The target is a biotin attachment protein from Comamonadaceae, or possibly one domain of it.

Target sequence: MNITLPDAAWEGVEASVEALVDRWLVQEGDTVRQCQPLATVVLVKASQDIEAPMNGRVTHILVTAGHTFHRGQPIATLERLP

Starting antibody Fv, numbered sequentially along each chain: VH: QVQLVQSGAEVRKPGASVKVSCKASGDSFGYLLISWVRQAPGQGLEWMGGIVPAFDYINYAQAFQGRVTITANESTSTAYMELSSLRSEDTAIYYCAREDEETDFTAYWGAGTLVTVSS VL: DIQMTQSPSTLSASIGDRVTITCRASEGVLKFLAWYQQKPGKAPKLLIYKASSLQSGAPSRFSGSGSGTDFTLTISSLQPDDFATYYCQQQYDATLTFGGGTKLEIK

The two are predicted to dock like this:
């Protein structure tokens, strides 16, 4: 499953604007719970957390701290766990 | 064709400060990490810190925390590194370097700025 | 800050040799590792990004491998132009630390 900054966060934001990963709160291989904060990101000078949408394990980190991403771009992948 | 043009060589006495500039050409100045890397004579590369200008997102290597200040001006596409409380051990070539937009790895380097600290 | 340990610090080799340089990170950096070549009086030059991807314009005799903490740069058949100092750098966390370097010399 791809982890993104949800579309709701991008409402009213021009399509060319990017967000930045400020820091990761988890590592690849970590087991996470639904709603657990995964990363802190910055969009239009506002900081927010991206949370796990379900219980799972972080399988890949695709965008590291200090790097930017577009709307809809995956920053990590999550494997569903019971 | 990204080019990084650095300011000229500097001579300073111990205890002073120095500010080196790095003017970038090309697109996407604000969204790409610009790093400062130094190399003392006969020594290895030492990452000092970096900035993502559009976010004012700044990180420093622990060894330089408290002595280095990195800033940028997006309107002039210029990054700055200021090192304070200079010592003779700070005599080095100071490089700026920028990430490639497609790979996000540091790929473009300035020619370096020699800073000499002598009594 | 993540510590990067290169070995060997100096390597003597002959033209045509297969050369291997290693880099170890104190913490996992996934595949976010680069290799640079530096010749005296010049800025470093990116050779390998993302552990194993060859940078545009770099000779195909260079290859990189590894992930996590252990990484290798290999030169398949050493050429005269390859006598230089090589650095690894992790770009996983917010502080982008270099290894101590490996000076490759003519035997």
């Amino acid at each position: 499953m791809n982890i993104t900054l949800p579309d709701a966060a991008w409402e009213g934001v021009e399509a060319s604007v990017e967000a930045l990963v400020d820091r990761w709160l988890v590592q690849e291989g970590d087991t996470v719970r639904q709603c657990q904060p995964l990363a802190t990101v910055v969009l239009v000078k506002a900081s927010q957390d991206i949370e796990a949408p379900m219980n799972g394990r972080v399988t890949h980190i695709l965008v590291t701290a200090g790097h930017t991403f577009h709307r809809g771009q995956p920053i990590a992948t999550l494997e569903r766990l019971p | 064709q990204v080019q990084l043009v650095q300011s000229g060589a500097e001579v300073r006495k111990p205890g002073a400060s120095v500010k080196v500039s790095c003017k970038a050409s090309g697109d996407s100045f604000g969204y790409l990490l610009i790093s400062w890397v130094r190399q003392a004579p006969g020594q290895g590369l030492e990452w000092m810190g970096g900035i993502v200008p559009a976010f004012d997102y700044i990180n420093y290597a622990q060894a330089f925390q408290g002595r280095v200040t990195i800033t940028a001006n997006e309107s002039t596409s210029t990054a700055y590194m200021e090192l304070s409380s200079l010592r003779s051990e700070d005599t080095a070539i100071y490089y700026c370097a920028r990430e490639d937009e497609e790979t996000d790895f540091t790929a473009y380097w300035g020619a370096g700025t020699l800073v000499t600290v002598s009594s | 800050d993540i510590q990067m340990t290169q070995s060997p610090s100096t390597l003597s080799a002959s033209i045509g040799d297969r050369v291997t340089i290693t880099c170890r990170a104190s913490e996992g950096v996934l595949k976010f590792l680069a290799w640079y070549q530096q010749k005296p009086g010049k800025a470093p030059k990116l050779l390998i990004y993302k552990a194993s991807s060859l940078q545009s314009g770099a000779p195909s005799r260079f290859s990189g491998s590894g992930s996590g903490t252990d990484f290798t740069l290999t030169i398949s058949s050493l050429q005269p132009d390859d006598f230089a100092t090589y650095y690894c750098q992790q770009q996983y966390d917010a502080t982008l630390t270099f290894g101590g370097g490996t000076k490759l010399e003519i035997k």

All structures and outcomes described here are computed, and none has been measured.

Step 1 pairs VH Tyr31→Asp in CDR-H1 with VL Tyr92→Ala in CDR-L3. The VH tyrosine rests against target Glu18 and Thr68, and the VL tyrosine against target Thr64. Computed binding goes down, so the starting design remains the template. Asp31 brings a negative charge close to Glu18, while Ala92 only grazes the target. Charge repulsion and lost packing could both contribute.

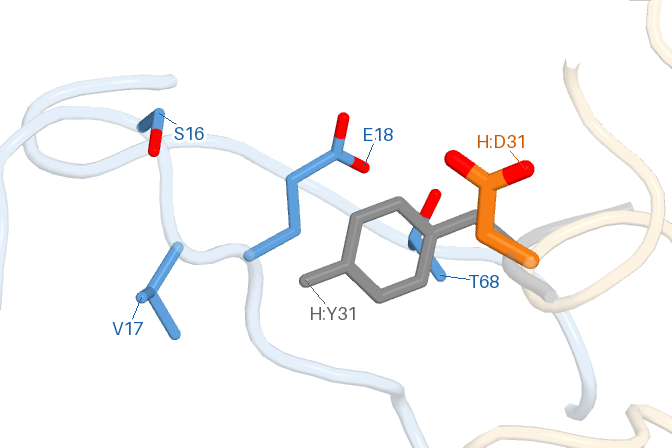
VH Tyr31→Asp near target Glu18 and Thr68, with the old side chain gray, the new one orange and target residues blue. In every panel, a dashed line is a polar contact in that particular model; the discussion ignores those that don't recur across predictions.

Step 2 makes VH Phe55→Tyr in CDR-H2 and VL Phe32→Leu in CDR-L1. Phe55 covers a largely nonpolar patch of target Ala19, Leu20, Val42 and Thr68, and Phe32 lies against target Thr64. The pair is predicted to impair binding and is dropped. Tyr55 hydrogen-bonds to the target backbone at Glu18 and Val44 but leaves Thr68, while Leu32 still meets Thr64. The new bonds may not repay the cost of burying a hydroxyl, or the smaller leucine may be responsible.

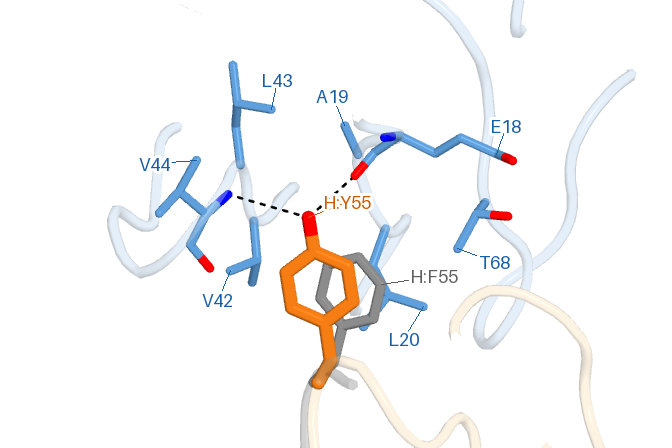
VH Phe55→Tyr beside target Glu18, Ala19, Leu20, Val42 and Val44.

Step 3 combines VH Asp104→Gln in CDR-H3 with VL Leu30→Asn in CDR-L1. The old residues contact target His67 and Glu28, respectively. Predicted affinity rises, and this design becomes the template. Gln104 stays against His67, bonds to it through its own backbone, and also bonds to the backbone of target Thr68. Asn30 hydrogen-bonds to Glu28, which leucine's side chain cannot do. Either edit could explain the gain.

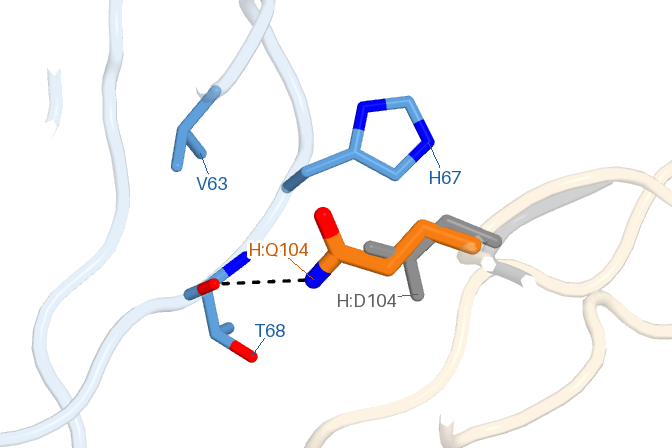
VH Asp104→Gln beside target His67 and Thr68.

Step 4 tests VH Tyr31→Glu alone. In the template, this tyrosine packs against target Glu18 and Thr68 and hydrogen-bonds to the Glu18 backbone. Computed binding goes down sharply, and Tyr31 stays. Glutamate loses those contacts and, like aspartate in step 1, sets one negative charge near another. Acids appear to suit this position poorly.

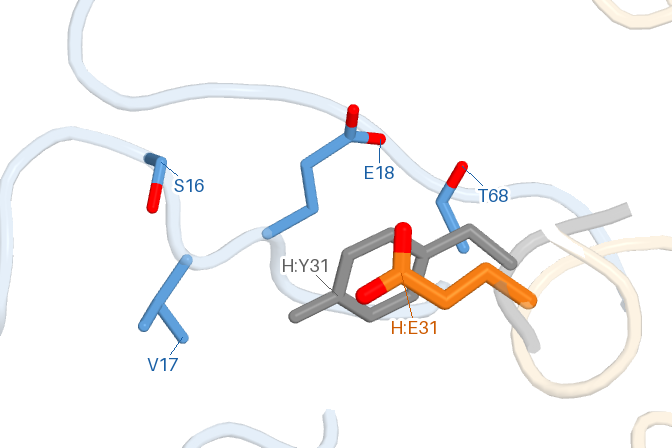
VH Tyr31→Glu near target Glu18 and Thr68.

Step 5 introduces VH Leu33→Arg in CDR-H1, where leucine only brushes target His67. The variant is more likely to bind, by the model, and takes over as the template. Arg33 hydrogen-bonds to the backbone of target Ala65. Its length and its hydrogen-bond donors probably let it use a backbone carbonyl that leucine leaves unengaged.

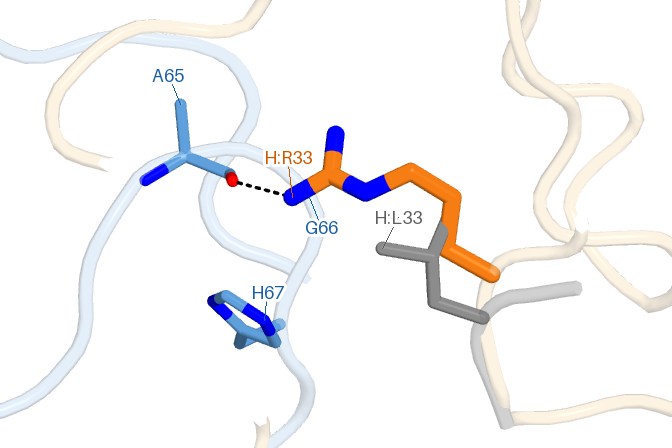
VH Leu33→Arg beside target Ala65, Gly66 and His67.

Step 6 tries VH Tyr31→Trp, replacing the ring that contacts target Glu18 and Thr68 with a larger one. Predicted affinity falls, and the template is unchanged. Tryptophan still leans on Glu18 but loses both the backbone hydrogen bond and the Thr68 contact. An aromatic ring alone seems insufficient, and tyrosine's shape and hydroxyl probably matter too.

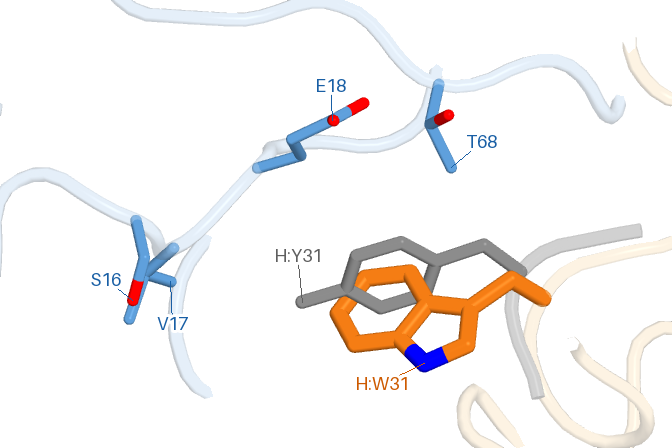
VH Tyr31→Trp near target Glu18 and Thr68.

Step 7 brings together VH Phe105→Tyr in CDR-H3 and VL Gln91→Leu and Tyr92→Trp in CDR-L3. Phe105 has no lasting target contact, Gln91 bonds through its backbone to target Thr64, and Tyr92 now only skims the surface around target Gln27 and Ile61. Computed binding goes up, and all three edits enter the template.

Trp92 packs against target Trp24, Gln27 and Ile61, while Leu91 keeps the backbone bond and Tyr105 still makes no stable contact. The backbone of VL Gly28 gains a bond to Gln27, although VL Asn30 loses its bond to target Glu28. The broad tryptophan ring is a plausible source of the gain, but it is not tested alone.

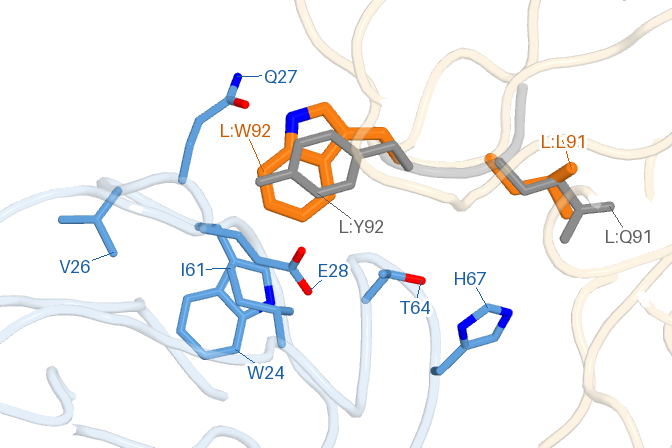
VL Tyr92→Trp and Gln91→Leu near target Trp24, Gln27, Ile61 and Thr64.

Step 8 examines VL Phe32→Arg, at a ring that now spans target Ile61 and Thr64. The edit is predicted to impair binding and is not kept. Arginine retains Thr64 but loses Ile61, and VH Tyr31 and Gln104 lose hydrogen bonds elsewhere. A flexible, charged side chain is probably a poor substitute for a flat ring against isoleucine.

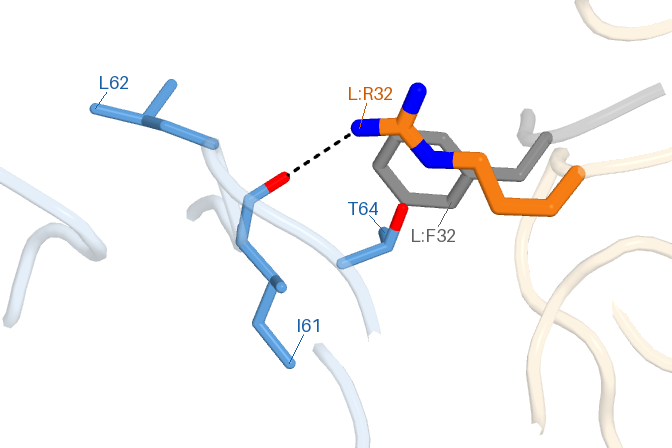
VL Phe32→Arg beside target Ile61 and Thr64.

Step 9 joins VH Tyr57→Val in CDR-H2 with VL Gly28→Ala and Asn30→Arg in CDR-L1. Tyr57 lies across target Leu20, Asp22 and Gly66 and bonds to the Asp22 backbone. Gly28 bonds to target Gln27, and Asn30 touches target Glu28. Predicted affinity falls steeply, so the template stands. Val57 reaches only Leu20, and Ala28 loses the Gln27 bond. Arg30 forms a salt bridge with Glu28, but any benefit appears to be outweighed by the losses.

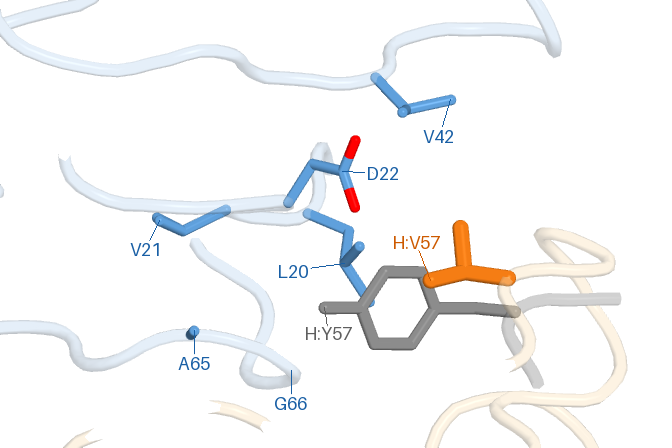
VH Tyr57→Val near target Leu20, Asp22 and Gly66.

Step 10 makes VH Ala54→Ile and Tyr57→Pro in CDR-H2, along with VL Leu91→Gly. Ala54 grazes target Lys45, Tyr57 spans target Leu20, Asp22 and Gly66, and Leu91 bonds to target Thr64. This variant is less likely to bind, by the model, and is set aside. All three new residues make only marginal contact. Salt bridges appear from VH Asp56 to target Lys45 and from VL Lys31 to target Glu28, yet seem not to compensate. Proline and glycine may also disturb the shapes of their loops.

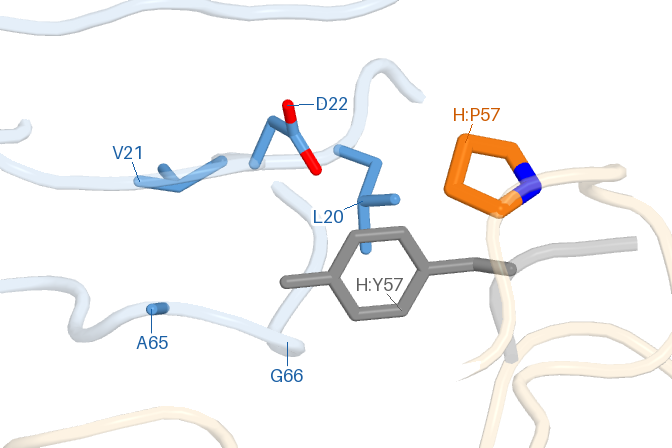
VH Tyr57→Pro near target Leu20, Asp22 and Gly66.

Step 11 tests VH Gln104→Glu, where glutamine packs against target His67 and bonds to it through the VH backbone. Computed binding is essentially unchanged, and the template keeps Gln104. Glutamate preserves both contacts. Its charge seems tolerated, so removing a charge is unlikely to explain step 3 by itself.

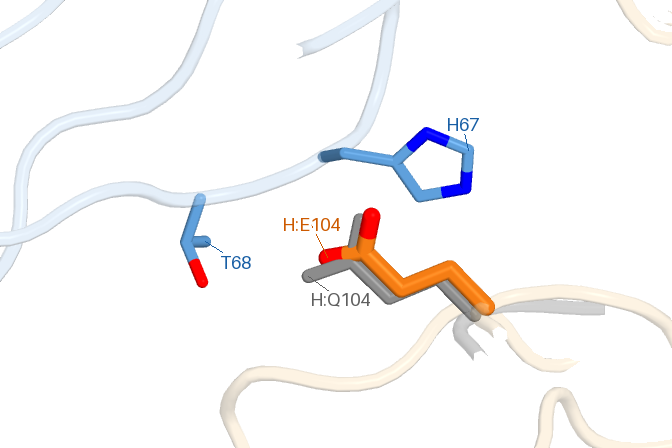
VH Gln104→Glu beside target His67 and Thr68.

Step 12 makes the reversion VH Arg33→Leu. The arginine bonds to the backbone of target Ala65 and rests on target Gly66. The edit is predicted to impair binding severely, and Arg33 is retained. Leucine has no bond to Ala65 and scarcely reaches Gly66 or His67. Together with step 5, this shows the model favoring arginine in two different templates, probably for its reach to the target backbone.

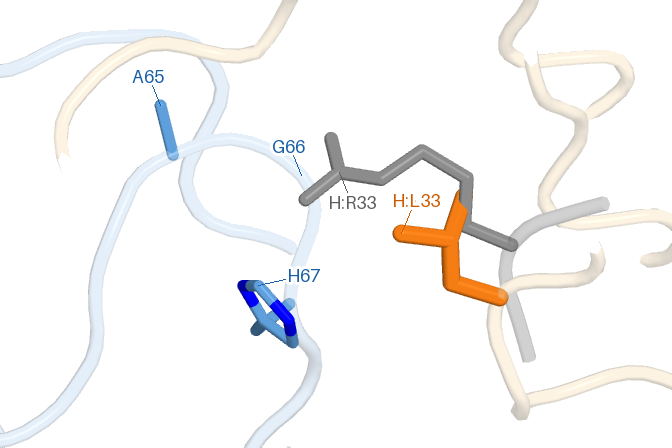
VH Arg33→Leu near target Ala65, Gly66 and His67.

Step 13 shortens the side chain lying against target His67 with VH Gln104→Asn. Predicted affinity holds about level, and Gln104 stays. Asparagine keeps the packing and the backbone bond, and VH Arg33 picks up a bond to His67. Since the bond from position 104 uses the main chain, several polar side chains can plausibly serve.

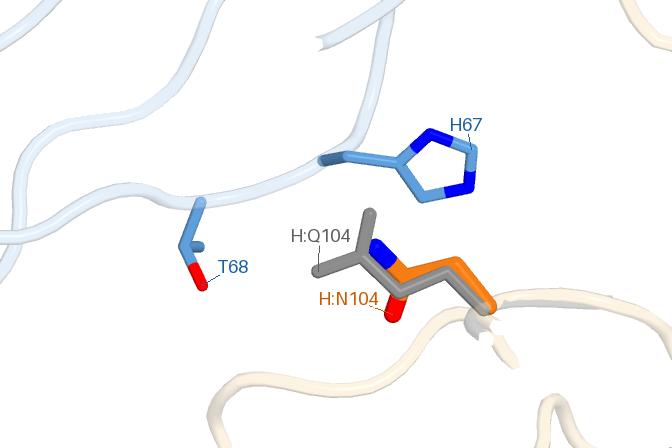
VH Gln104→Asn beside target His67 and Thr68.

Step 14 applies VL Phe32→Leu alone, at the contact with target Ile61 and Thr64. Computed binding goes down, and the edit is discarded. Like arginine, leucine keeps Thr64 and loses Ile61, and VH Tyr31 again loses its bond to target Glu18. Being nonpolar is apparently not enough without the ring's breadth. This edit may therefore account for some of the decline in step 2.

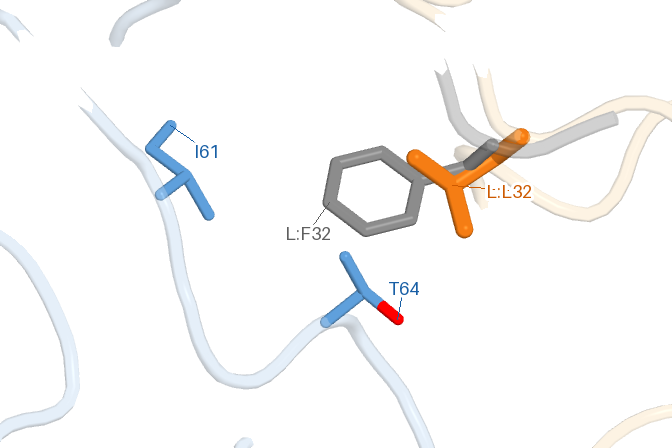
VL Phe32→Leu beside target Ile61 and Thr64.

Step 15 pairs VH Phe55→Trp with VL Asn30→Lys. Phe55 covers target Ala19, Leu20, Val42 and Thr68, and Asn30 touches target Glu28. The variant is much less likely to bind, by the model, and the template stands. Trp55 keeps the patch and extends to target Glu18, but VH Tyr31 loses its Glu18 bond and its Thr68 contact. Lys30 touches Glu28 without a salt bridge, and VL Gly28 loses its bond to target Gln27. Each larger side chain may unsettle a neighbor, though their effects cannot be separated.

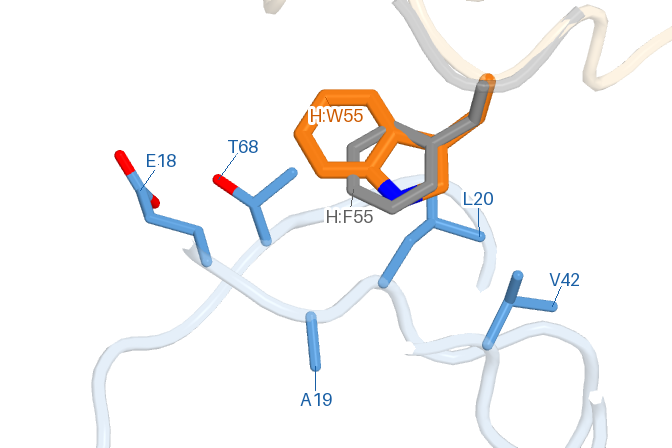
VH Phe55→Trp beside target Glu18, Ala19, Leu20, Val42 and Thr68.

Step 16 combines VH Arg33→Tyr, VH Tyr57→Ile and VL Gly28→Asn. The old residues hydrogen-bond to target Ala65, Asp22 and Gln27, respectively. Predicted affinity falls a long way, and none of the edits is kept. Tyr33 only brushes target Gly66, Ile57 packs against target Leu20 and Val42, and Asn28 rests on Gln27. All three bonds are gone, and packing apparently does not make up for them.

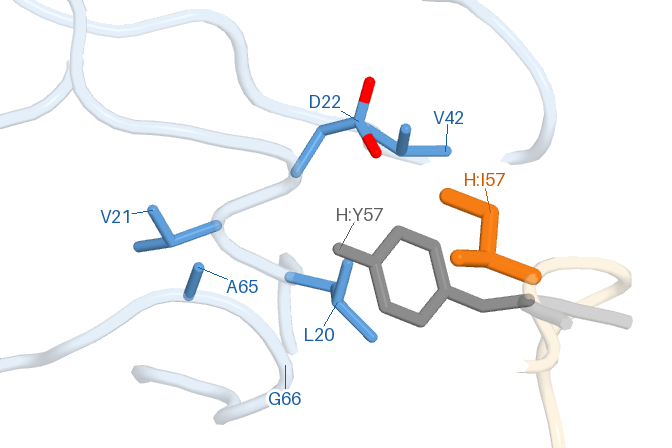
VH Tyr57→Ile near target Leu20, Asp22, Val42 and Gly66.

The best design is the template from step 7. It carries VH Leu33→Arg, Asp104→Gln and Phe105→Tyr with VL Leu30→Asn, Gln91→Leu and Tyr92→Trp. Its predicted binding is far better than that of the starting design, and its interface is modelled with confidence.

Final sequence: VH: QVQLVQSGAEVRKPGASVKVSCKASGDSFGYLRISWVRQAPGQGLEWMGGIVPAFDYINYAQAFQGRVTITANESTSTAYMELSSLRSEDTAIYYCAREDEETQYTAYWGAGTLVTVSS VL: DIQMTQSPSTLSASIGDRVTITCRASEGVNKFLAWYQQKPGKAPKLLIYKASSLQSGAPSRFSGSGSGTDFTLTISSLQPDDFATYYCQQLWDATLTFGGGTKLEIK

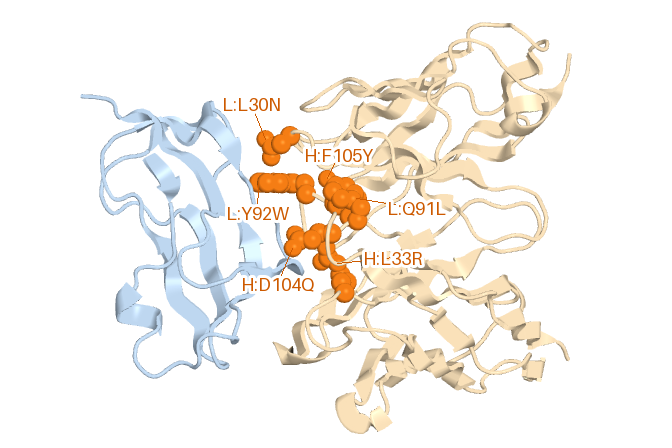
The whole final complex, with the target pale blue, the binder pale orange and side chains that differ from the start as orange spheres.

Against this target, the predictions favor well-fitted aromatic rings together with hydrogen bonds to the target backbone. Single edits give the clearest support to arginine at VH 33, reaching target Ala65, tyrosine at VH 31, against target Glu18 and Thr68, and phenylalanine at VL 32, across target Ile61 and Thr64. VH 104 accepts glutamine, glutamate or asparagine beside target His67, which VH Glu99 also hydrogen-bonds.

Combined edits suggest, less firmly, phenylalanine at VH 55 over target Leu20 and Val42, tyrosine at VH 57 reaching target Asp22, and tryptophan at VL 92 against target Trp24, Gln27 and Ile61. They also point to glycine at VL 28 and asparagine at VL 30, facing target Gln27 and Glu28.

The predictions disfavor acids next to target Glu18, tryptophan at VH 31, and nonaromatic replacements at VL 32 or VH 57. New salt bridges do not rescue computed binding in variants that give up established packing and backbone hydrogen bonds.